Biochemist: The target is a BFN domain-containing protein from Planctomycetota, possibly just one domain of it: MLVPVNISRLLIREMADSQFVTLQEVEGSRSFPIAIGLNEAFAIERRMNGTVPPRPQTHDLLDSILASMDAKLVRIEIHDLDAGTFHARLVLEHEGRSITVDSRPSDALALGVASDTPVFVEDAVIEEAGSVASSSDGGGPSESPGFDEDLDEDDSEFQ

The starting design is a 64-residue minibinder: GYRYRLFEYPIYATPEADKRLIELAKNLGLSIEEVREIMEEIAEQPGEGLVRLYVKEPIPPEEQ

Predicted starting complex, target first:
Amino acid sequence: MLVPVNISRLLIREMADSQFVTLQEVEGSRSFPIAIGLNEAFAIERRMNGTVPPRPQTHDLLDSILASMDAKLVRIEIHDLDAGTFHARLVLEHEGRSITVDSRPSDALALGVASDTPVFVEDAVIEEAGSVASSSDGGGPSESPGFDEDLDEDDSEFQ
Amino acid sequence: GYRYRLFEYPIYATPEADKRLIELAKNLGLSIEEVREIMEEIAEQPGEGLVRLYVKEPIPPEEQ
Repeated sequence: MLVPVNISRLLIREMADSQFVTLQEVEGSRSFPIAIGLNEAFAIERRMNGTVPPRPQTHDLLDSILASMDAKLVRIEIHDLDAGTFHARLVLEHEGRSITVDSRPSDALALGVASDTPVFVEDAVIEEAGSVASSSDGGGPSESPGFDEDLDEDDSEFQ
Repeated sequence: GYRYRLFEYPIYATPEADKRLIELAKNLGLSIEEVREIMEEIAEQPGEGLVRLYVKEPIPPEEQ
């Protein structure tokens, strides 16, 4: 069963090997992160902000190709998690027909975010993503050393 | 309506970096679980650097 989700967070740390986009249920409390590359994170960031480059970049070119062919991106489906890799598909409409195109989630999100394209995840995928996170905790609630209300001191903020 | 609000902050490999993230989380109204997820994502790659964090938030009525 497909569950609607949206991007709730994008975390970019240019010196890190991986960046993170977090998807959250539109009507629910489940969320999961997808590790993505820096170039893919930049594409999501730029298109999320509505920044128009002087020359079309890859995802802008894809939009132009779809428009030139009278095809419409109708929705994005994140449909599988296989050996730690999320799989997505673009669902297009062309001449009254539905067409699916395999995609990385990062590319699908970068393409769809500029037009608020609906995003869906298979229920089993979001359940599996949450299960992996739980098993990595080692079986008990633990707070990061820095997240504690007792540590709320007035001069600790850095700007 | 919704928007993505950008927060930028430096990370140093020190306890003070954790305090800044905690303060940011309080200002954003993030749950304890969300803060833990963000800290785990940051901790996967130790080291210093600038973090850019976009968080989805509702647009206040006065800003439309």

How does it sit?

Structural biologist: Every structure here, and every gain, loss or tie, is computed rather than measured. The binder's second strand pairs with a target strand, its R52, Y54 and K56 making backbone hydrogen bonds to target I12, L10 and S8. Binder Y4 and Y54 rest against target M48. The binder's second helix lies across target R9 and F20, and the following loop meets target R13, A16 and D17.

Biochemist: Is the variant with P10K, E40Y, E41D and Q45R going to bind the target worse?

Structural biologist: No, about equally, by prediction. Binder R45 forms a salt bridge with target D17, while D41 meets target A16 instead of F20. Binder positions 10 and 40 make no steady contact. The pose shifts and binder E37 loses its salt bridge to target R9, so gains and losses may cancel. The starting design remains the incumbent, our best so far.

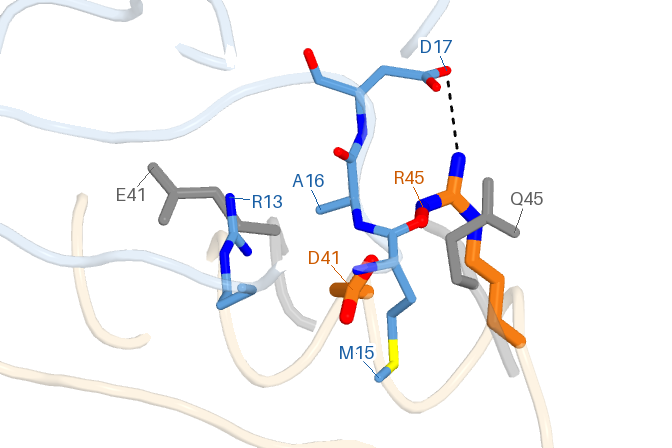
Q45R and E41D near target R13, M15, A16 and D17, with the old binder overlaid on the new pose, old side chains gray, new ones orange and target residues blue. Throughout, dashed lines are the polar contacts of just the one model drawn; the description keeps to bonds found in a majority of the models.

Biochemist: Consider E41L. Does it raise, lower or preserve binding?

Structural biologist: It raises predicted binding and is carried forward. The glutamate in the second helix touches only target F20, whereas leucine nestles among target L11, F20, P33 and P145. That nonpolar patch probably suits a hydrocarbon better than a charge, which is costly to take out of water.

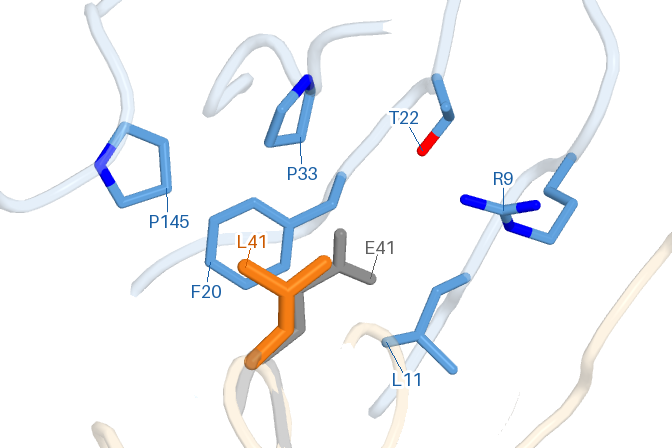
E41L with target R9, L11, F20, T22, P33 and P145.

Biochemist: Tell me plainly whether combining L41I, I42M, Q45E and E48G helps or harms.

Structural biologist: It harms predicted binding greatly. Binder I41 leaves the nonpolar patch for target R13, position 42 loses target L11 and R13, and position 45 trades its hydrogen bonds for contact with target M15. Position 48 only grazes that methionine either way. No single mutation can take the blame.

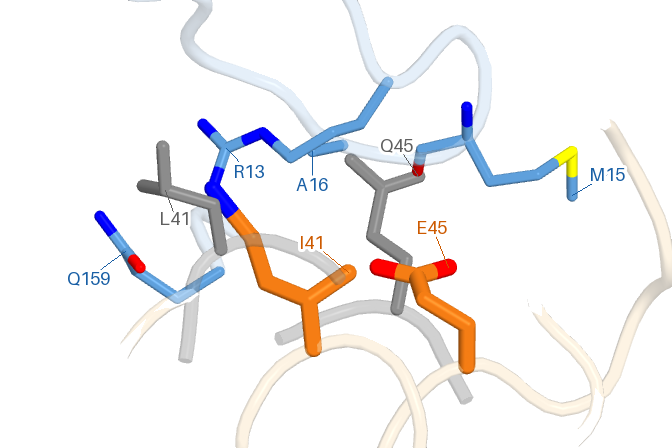
Q45E and L41I, poses overlaid, with target R13, M15, A16 and Q159.

Biochemist: Does the variant with F7L, I32E, Q45E and K56R retain, exceed or fall short of the incumbent's binding?

Structural biologist: It exceeds it in the prediction, and all four mutations are kept. This time binder E45 preserves glutamine's hydrogen bonds to target R13, D17 and S18, despite the aspartate's like charge. Binder R56 maintains the strand pairing, and positions 7 and 32 have no steady target contact. Contacts this similar don't explain the gain.

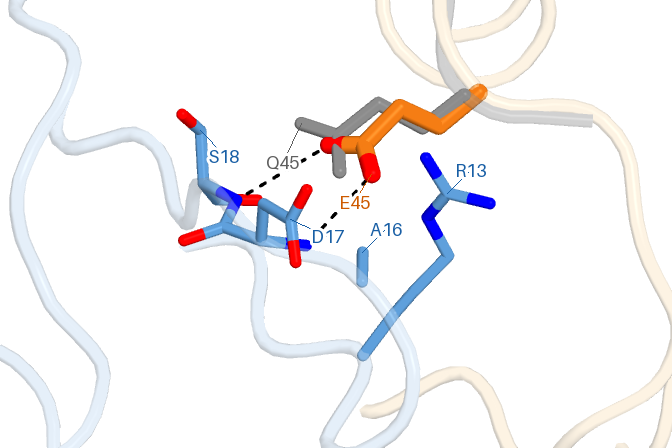
Q45E with target R13, A16, D17 and S18.

Biochemist: Is the E37Y variant going to bind worse?

Structural biologist: Yes, far worse, as modelled. The glutamate in the second helix forms a salt bridge with target R9, while tyrosine merely brushes target P33. Binder I38 also loses touch with the arginine, suggesting that the charge pair helps seat the helix.

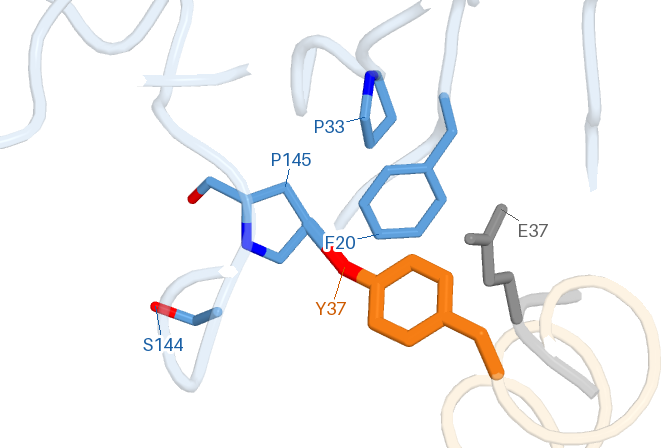
E37Y, poses overlaid, with target F20, P33, S144 and P145.

Biochemist: Consider Y2F. Does it raise, lower or preserve binding?

Structural biologist: It preserves computed binding, and the incumbent stays. The tyrosine in the first strand touches target D116 and hydrogen-bonds to it. Phenylalanine lacks the hydroxyl and holds no steady contact, so that interaction appears dispensable.

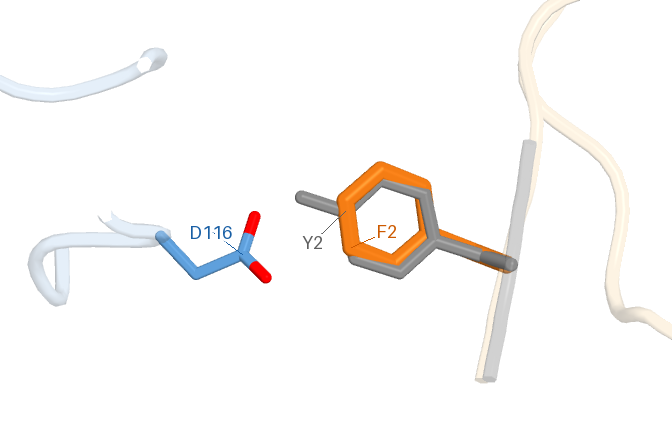
Y2F with target D116.

Biochemist: Tell me plainly whether L41E helps or harms.

Structural biologist: It harms predicted binding severely. The restored glutamate still touches target L11 and F20 and gains a backbone hydrogen bond to target R13, but loses target P33 and P145. This reversal supports the idea that the patch prefers a nonpolar partner.

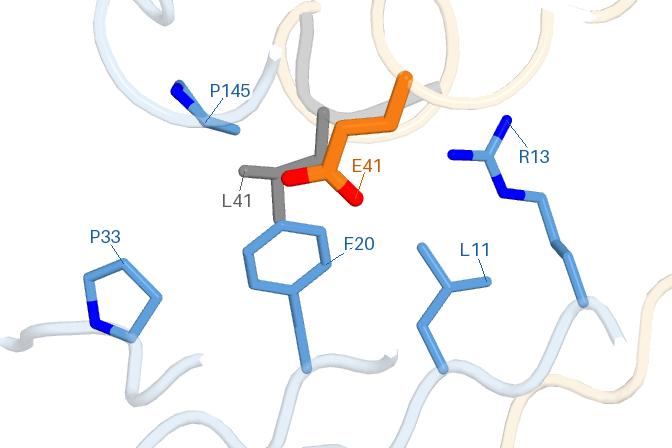
L41E with target L11, R13, F20, P33 and P145.

Biochemist: Determine whether Y4L, E37D, E44F and L53V together retain, exceed or fall short of the incumbent's binding.

Structural biologist: They fall far short in the prediction. In the incumbent, Y4 meets target I7 and M48, E37 pairs with target R9, L53 lies against target R9 and L11, and E44 only skims the surface. The variant cannot be placed reliably, so its contacts are unknown and the cause stays unresolved.

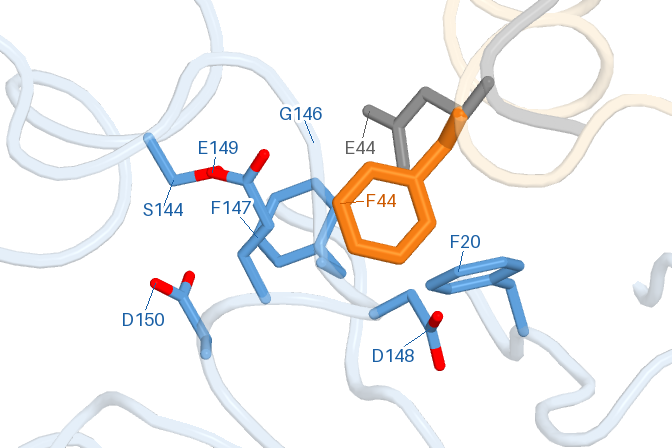
E44F with target F20, S144 and G146 through D150.

Biochemist: Is the I11R variant going to bind worse?

Structural biologist: No, it is predicted to bind better and becomes the incumbent. Neither side chain at this position in the first strand contacts the target steadily, so the contacts offer no explanation.

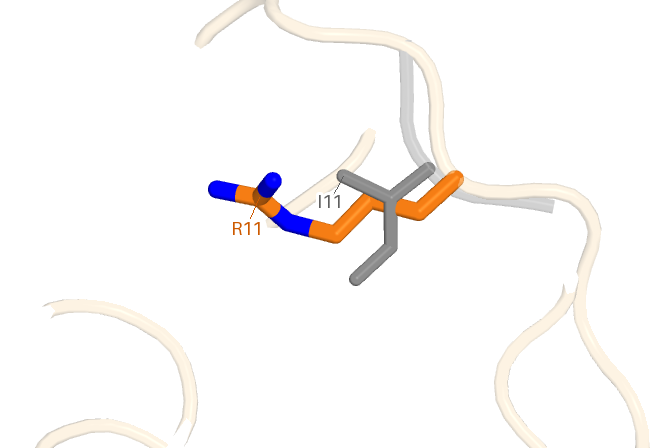
I11R, with no target residue close enough to draw.

Biochemist: Consider Y2E. Does binding rise, fall or hold?

Structural biologist: Predicted binding falls sharply. The contact with target D116 disappears, but phenylalanine loses it too without penalty. The likelier problem is the added negative charge, which may be repelled by that aspartate.

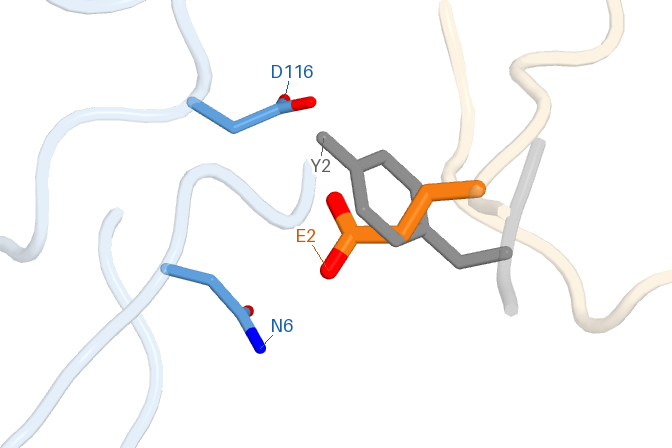
Y2E with target N6 and D116.

Biochemist: Plainly, does Y54H help or harm?

Structural biologist: Neither, really, by prediction, so tyrosine stays. Histidine keeps the strand pairing, the packing against target L10, E45 and M48, and the hydrogen bond to target E45. The bond to target N49 goes, apparently at little cost.

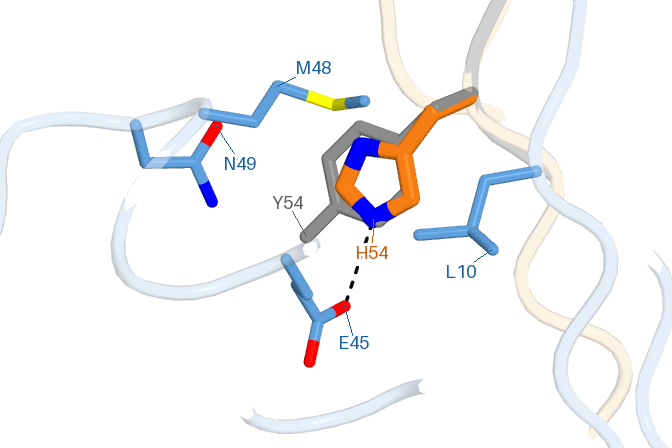
Y54H with target L10, E45, M48 and N49.

Biochemist: Determine whether Y54W retains, exceeds or falls short of the incumbent's binding.

Structural biologist: It retains it, as modelled, without displacing the incumbent. Tryptophan keeps tyrosine's partners, though it rests against target N49 instead of hydrogen-bonding to it. The site seems to accept rings of different sizes that can donate a hydrogen bond to target E45.

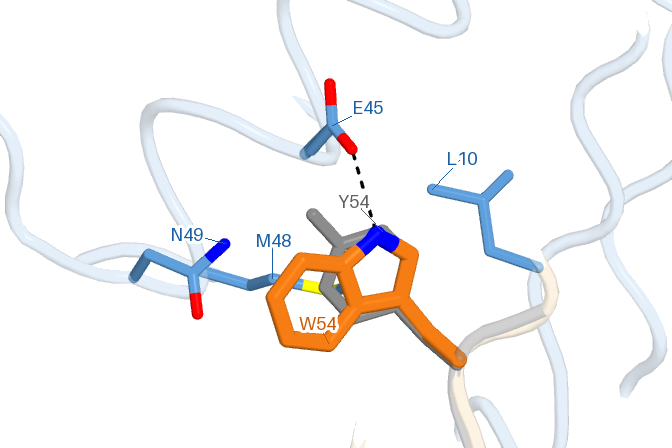
Y54W with target L10, E45, M48 and N49.

Biochemist: Is the Y2H variant going to bind worse?

Structural biologist: No, about equally in the prediction, and tyrosine remains. Histidine keeps the hydrogen bond to target D116 but loses the packing. Its tolerance fits phenylalanine's, since both offer a ring without a negative charge.

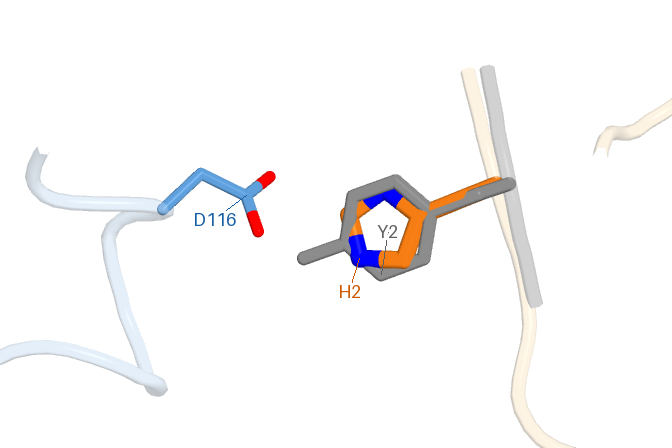
Y2H with target D116.

Biochemist: Consider E45A in the binder's loop. Does it raise, lower or preserve binding?

Structural biologist: It lowers computed binding greatly. Alanine touches target R13 but gives up the hydrogen bonds to that residue and to the backbone of target D17 and S18. Binder E34 and I42 lose packing too. A longer polar side chain probably fastens the two loops together in a way a methyl group cannot.

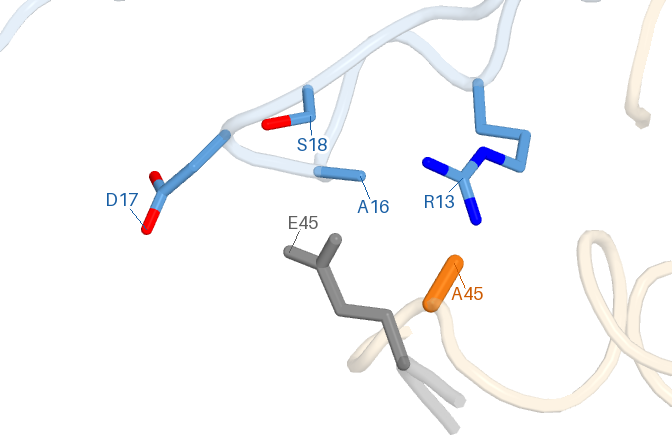
E45A with target R13, A16, D17 and S18.

Biochemist: Tell me plainly whether L53I helps or harms.

Structural biologist: It harms predicted binding. Leucine in the second strand reaches target R9 and L11, while isoleucine keeps only the latter. The two are isomers, so the cause is probably shape, with isoleucine branching closer to the backbone.

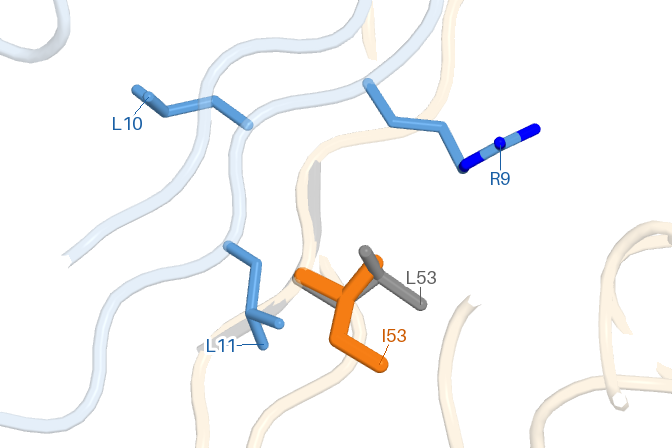
L53I with target R9, L10 and L11.

Biochemist: Does A25L retain, exceed or fall short of the incumbent's binding?

Structural biologist: It exceeds it, by prediction, and is carried forward. Neither residue, in the first helix, touches the target steadily. Elsewhere, binder R11 comes near the like-charged target R13, and binder R52 loses its packing against target I12, neither of which explains a gain. Leucine might stabilize the binder's own fold, but that is conjecture.

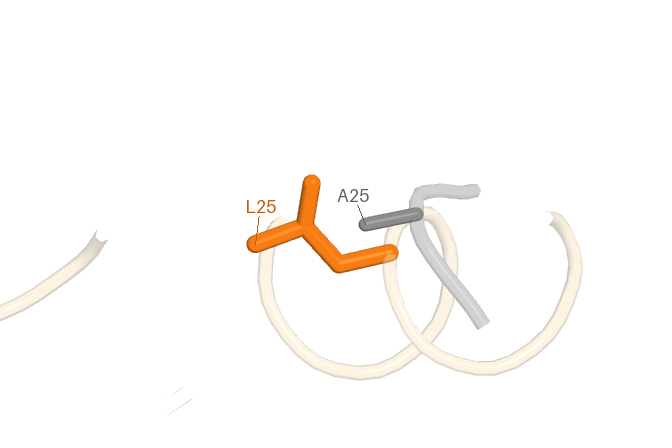
A25L, with no target residue close enough to draw.

Biochemist: Is the K26E variant going to bind worse?

Structural biologist: No, it is expected to bind about equally, so lysine stays. This position in the first helix has no steady target contact before or after, which may be why reversing its charge matters little.

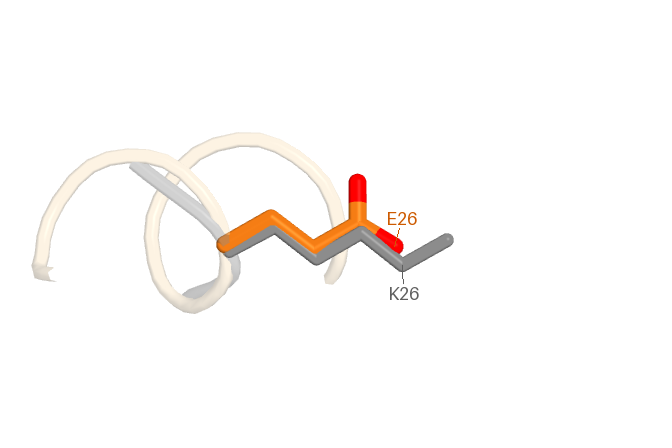
K26E, with no target residue close enough to draw.

Biochemist: Consider I38N. Does it raise, lower or preserve binding?

Structural biologist: It lowers modelled binding steeply. Isoleucine in the second helix leans on target R9, which asparagine hardly reaches. Arginine has a hydrocarbon stem beneath its charged tip, and a smaller polar residue probably supports it poorly.

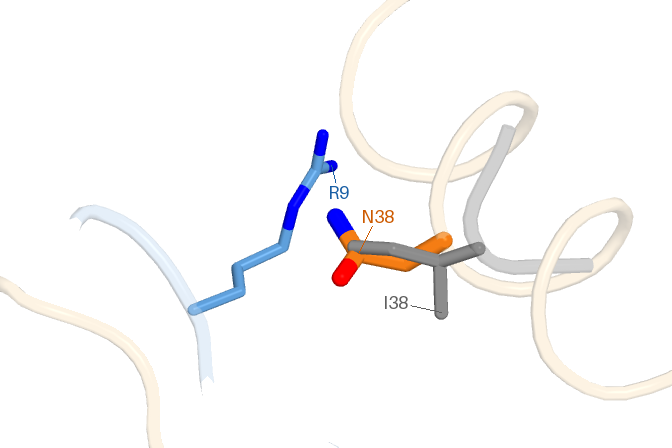
I38N with target R9.

Biochemist: Which design comes out best overall?

Structural biologist: The one carrying F7L, I11R, A25L, I32E, E41L, Q45E and K56R: GYRYRLLEYPRYATPEADKRLIELLKNLGLSEEEVREIMELIAEEPGEGLVRLYVREPIPPEEQ

It is predicted to bind far better than the starting design, and its interface is modelled with confidence.

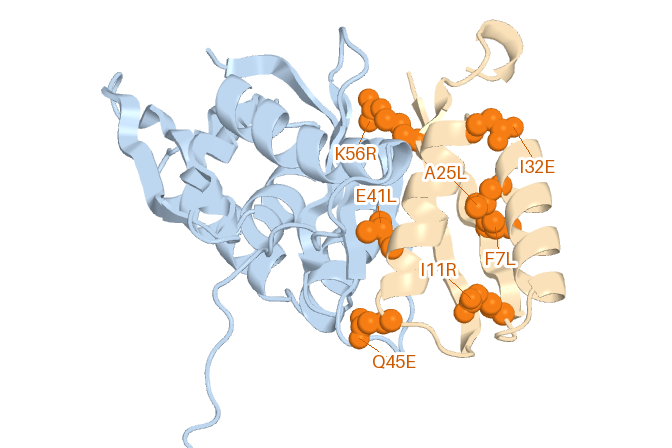
The final complex, with the target pale blue, the binder pale orange and side chains that differ from the start as orange spheres.

Biochemist: So what does this target want from a binder?

Structural biologist: The predictions favor a strand paired with target S8, L10 and I12, beside a helix that sets leucine at binder position 41 against target L11, F20 and P33. Around target R9, they favor a salt bridge from binder E37 and nonpolar packing from binder I38 and L53. At binder position 45, they favor glutamate or glutamine reaching the backbone of target D17 and S18.

Binder position 54 accepts tyrosine, histidine or tryptophan, and position 2 accepts tyrosine, phenylalanine or histidine. Binder R11 and L25 are favored for reasons the contacts leave open. On the binder, the predictions argue against glutamate at 2 or 41, tyrosine at 37, asparagine at 38, alanine at 45 and isoleucine at 53.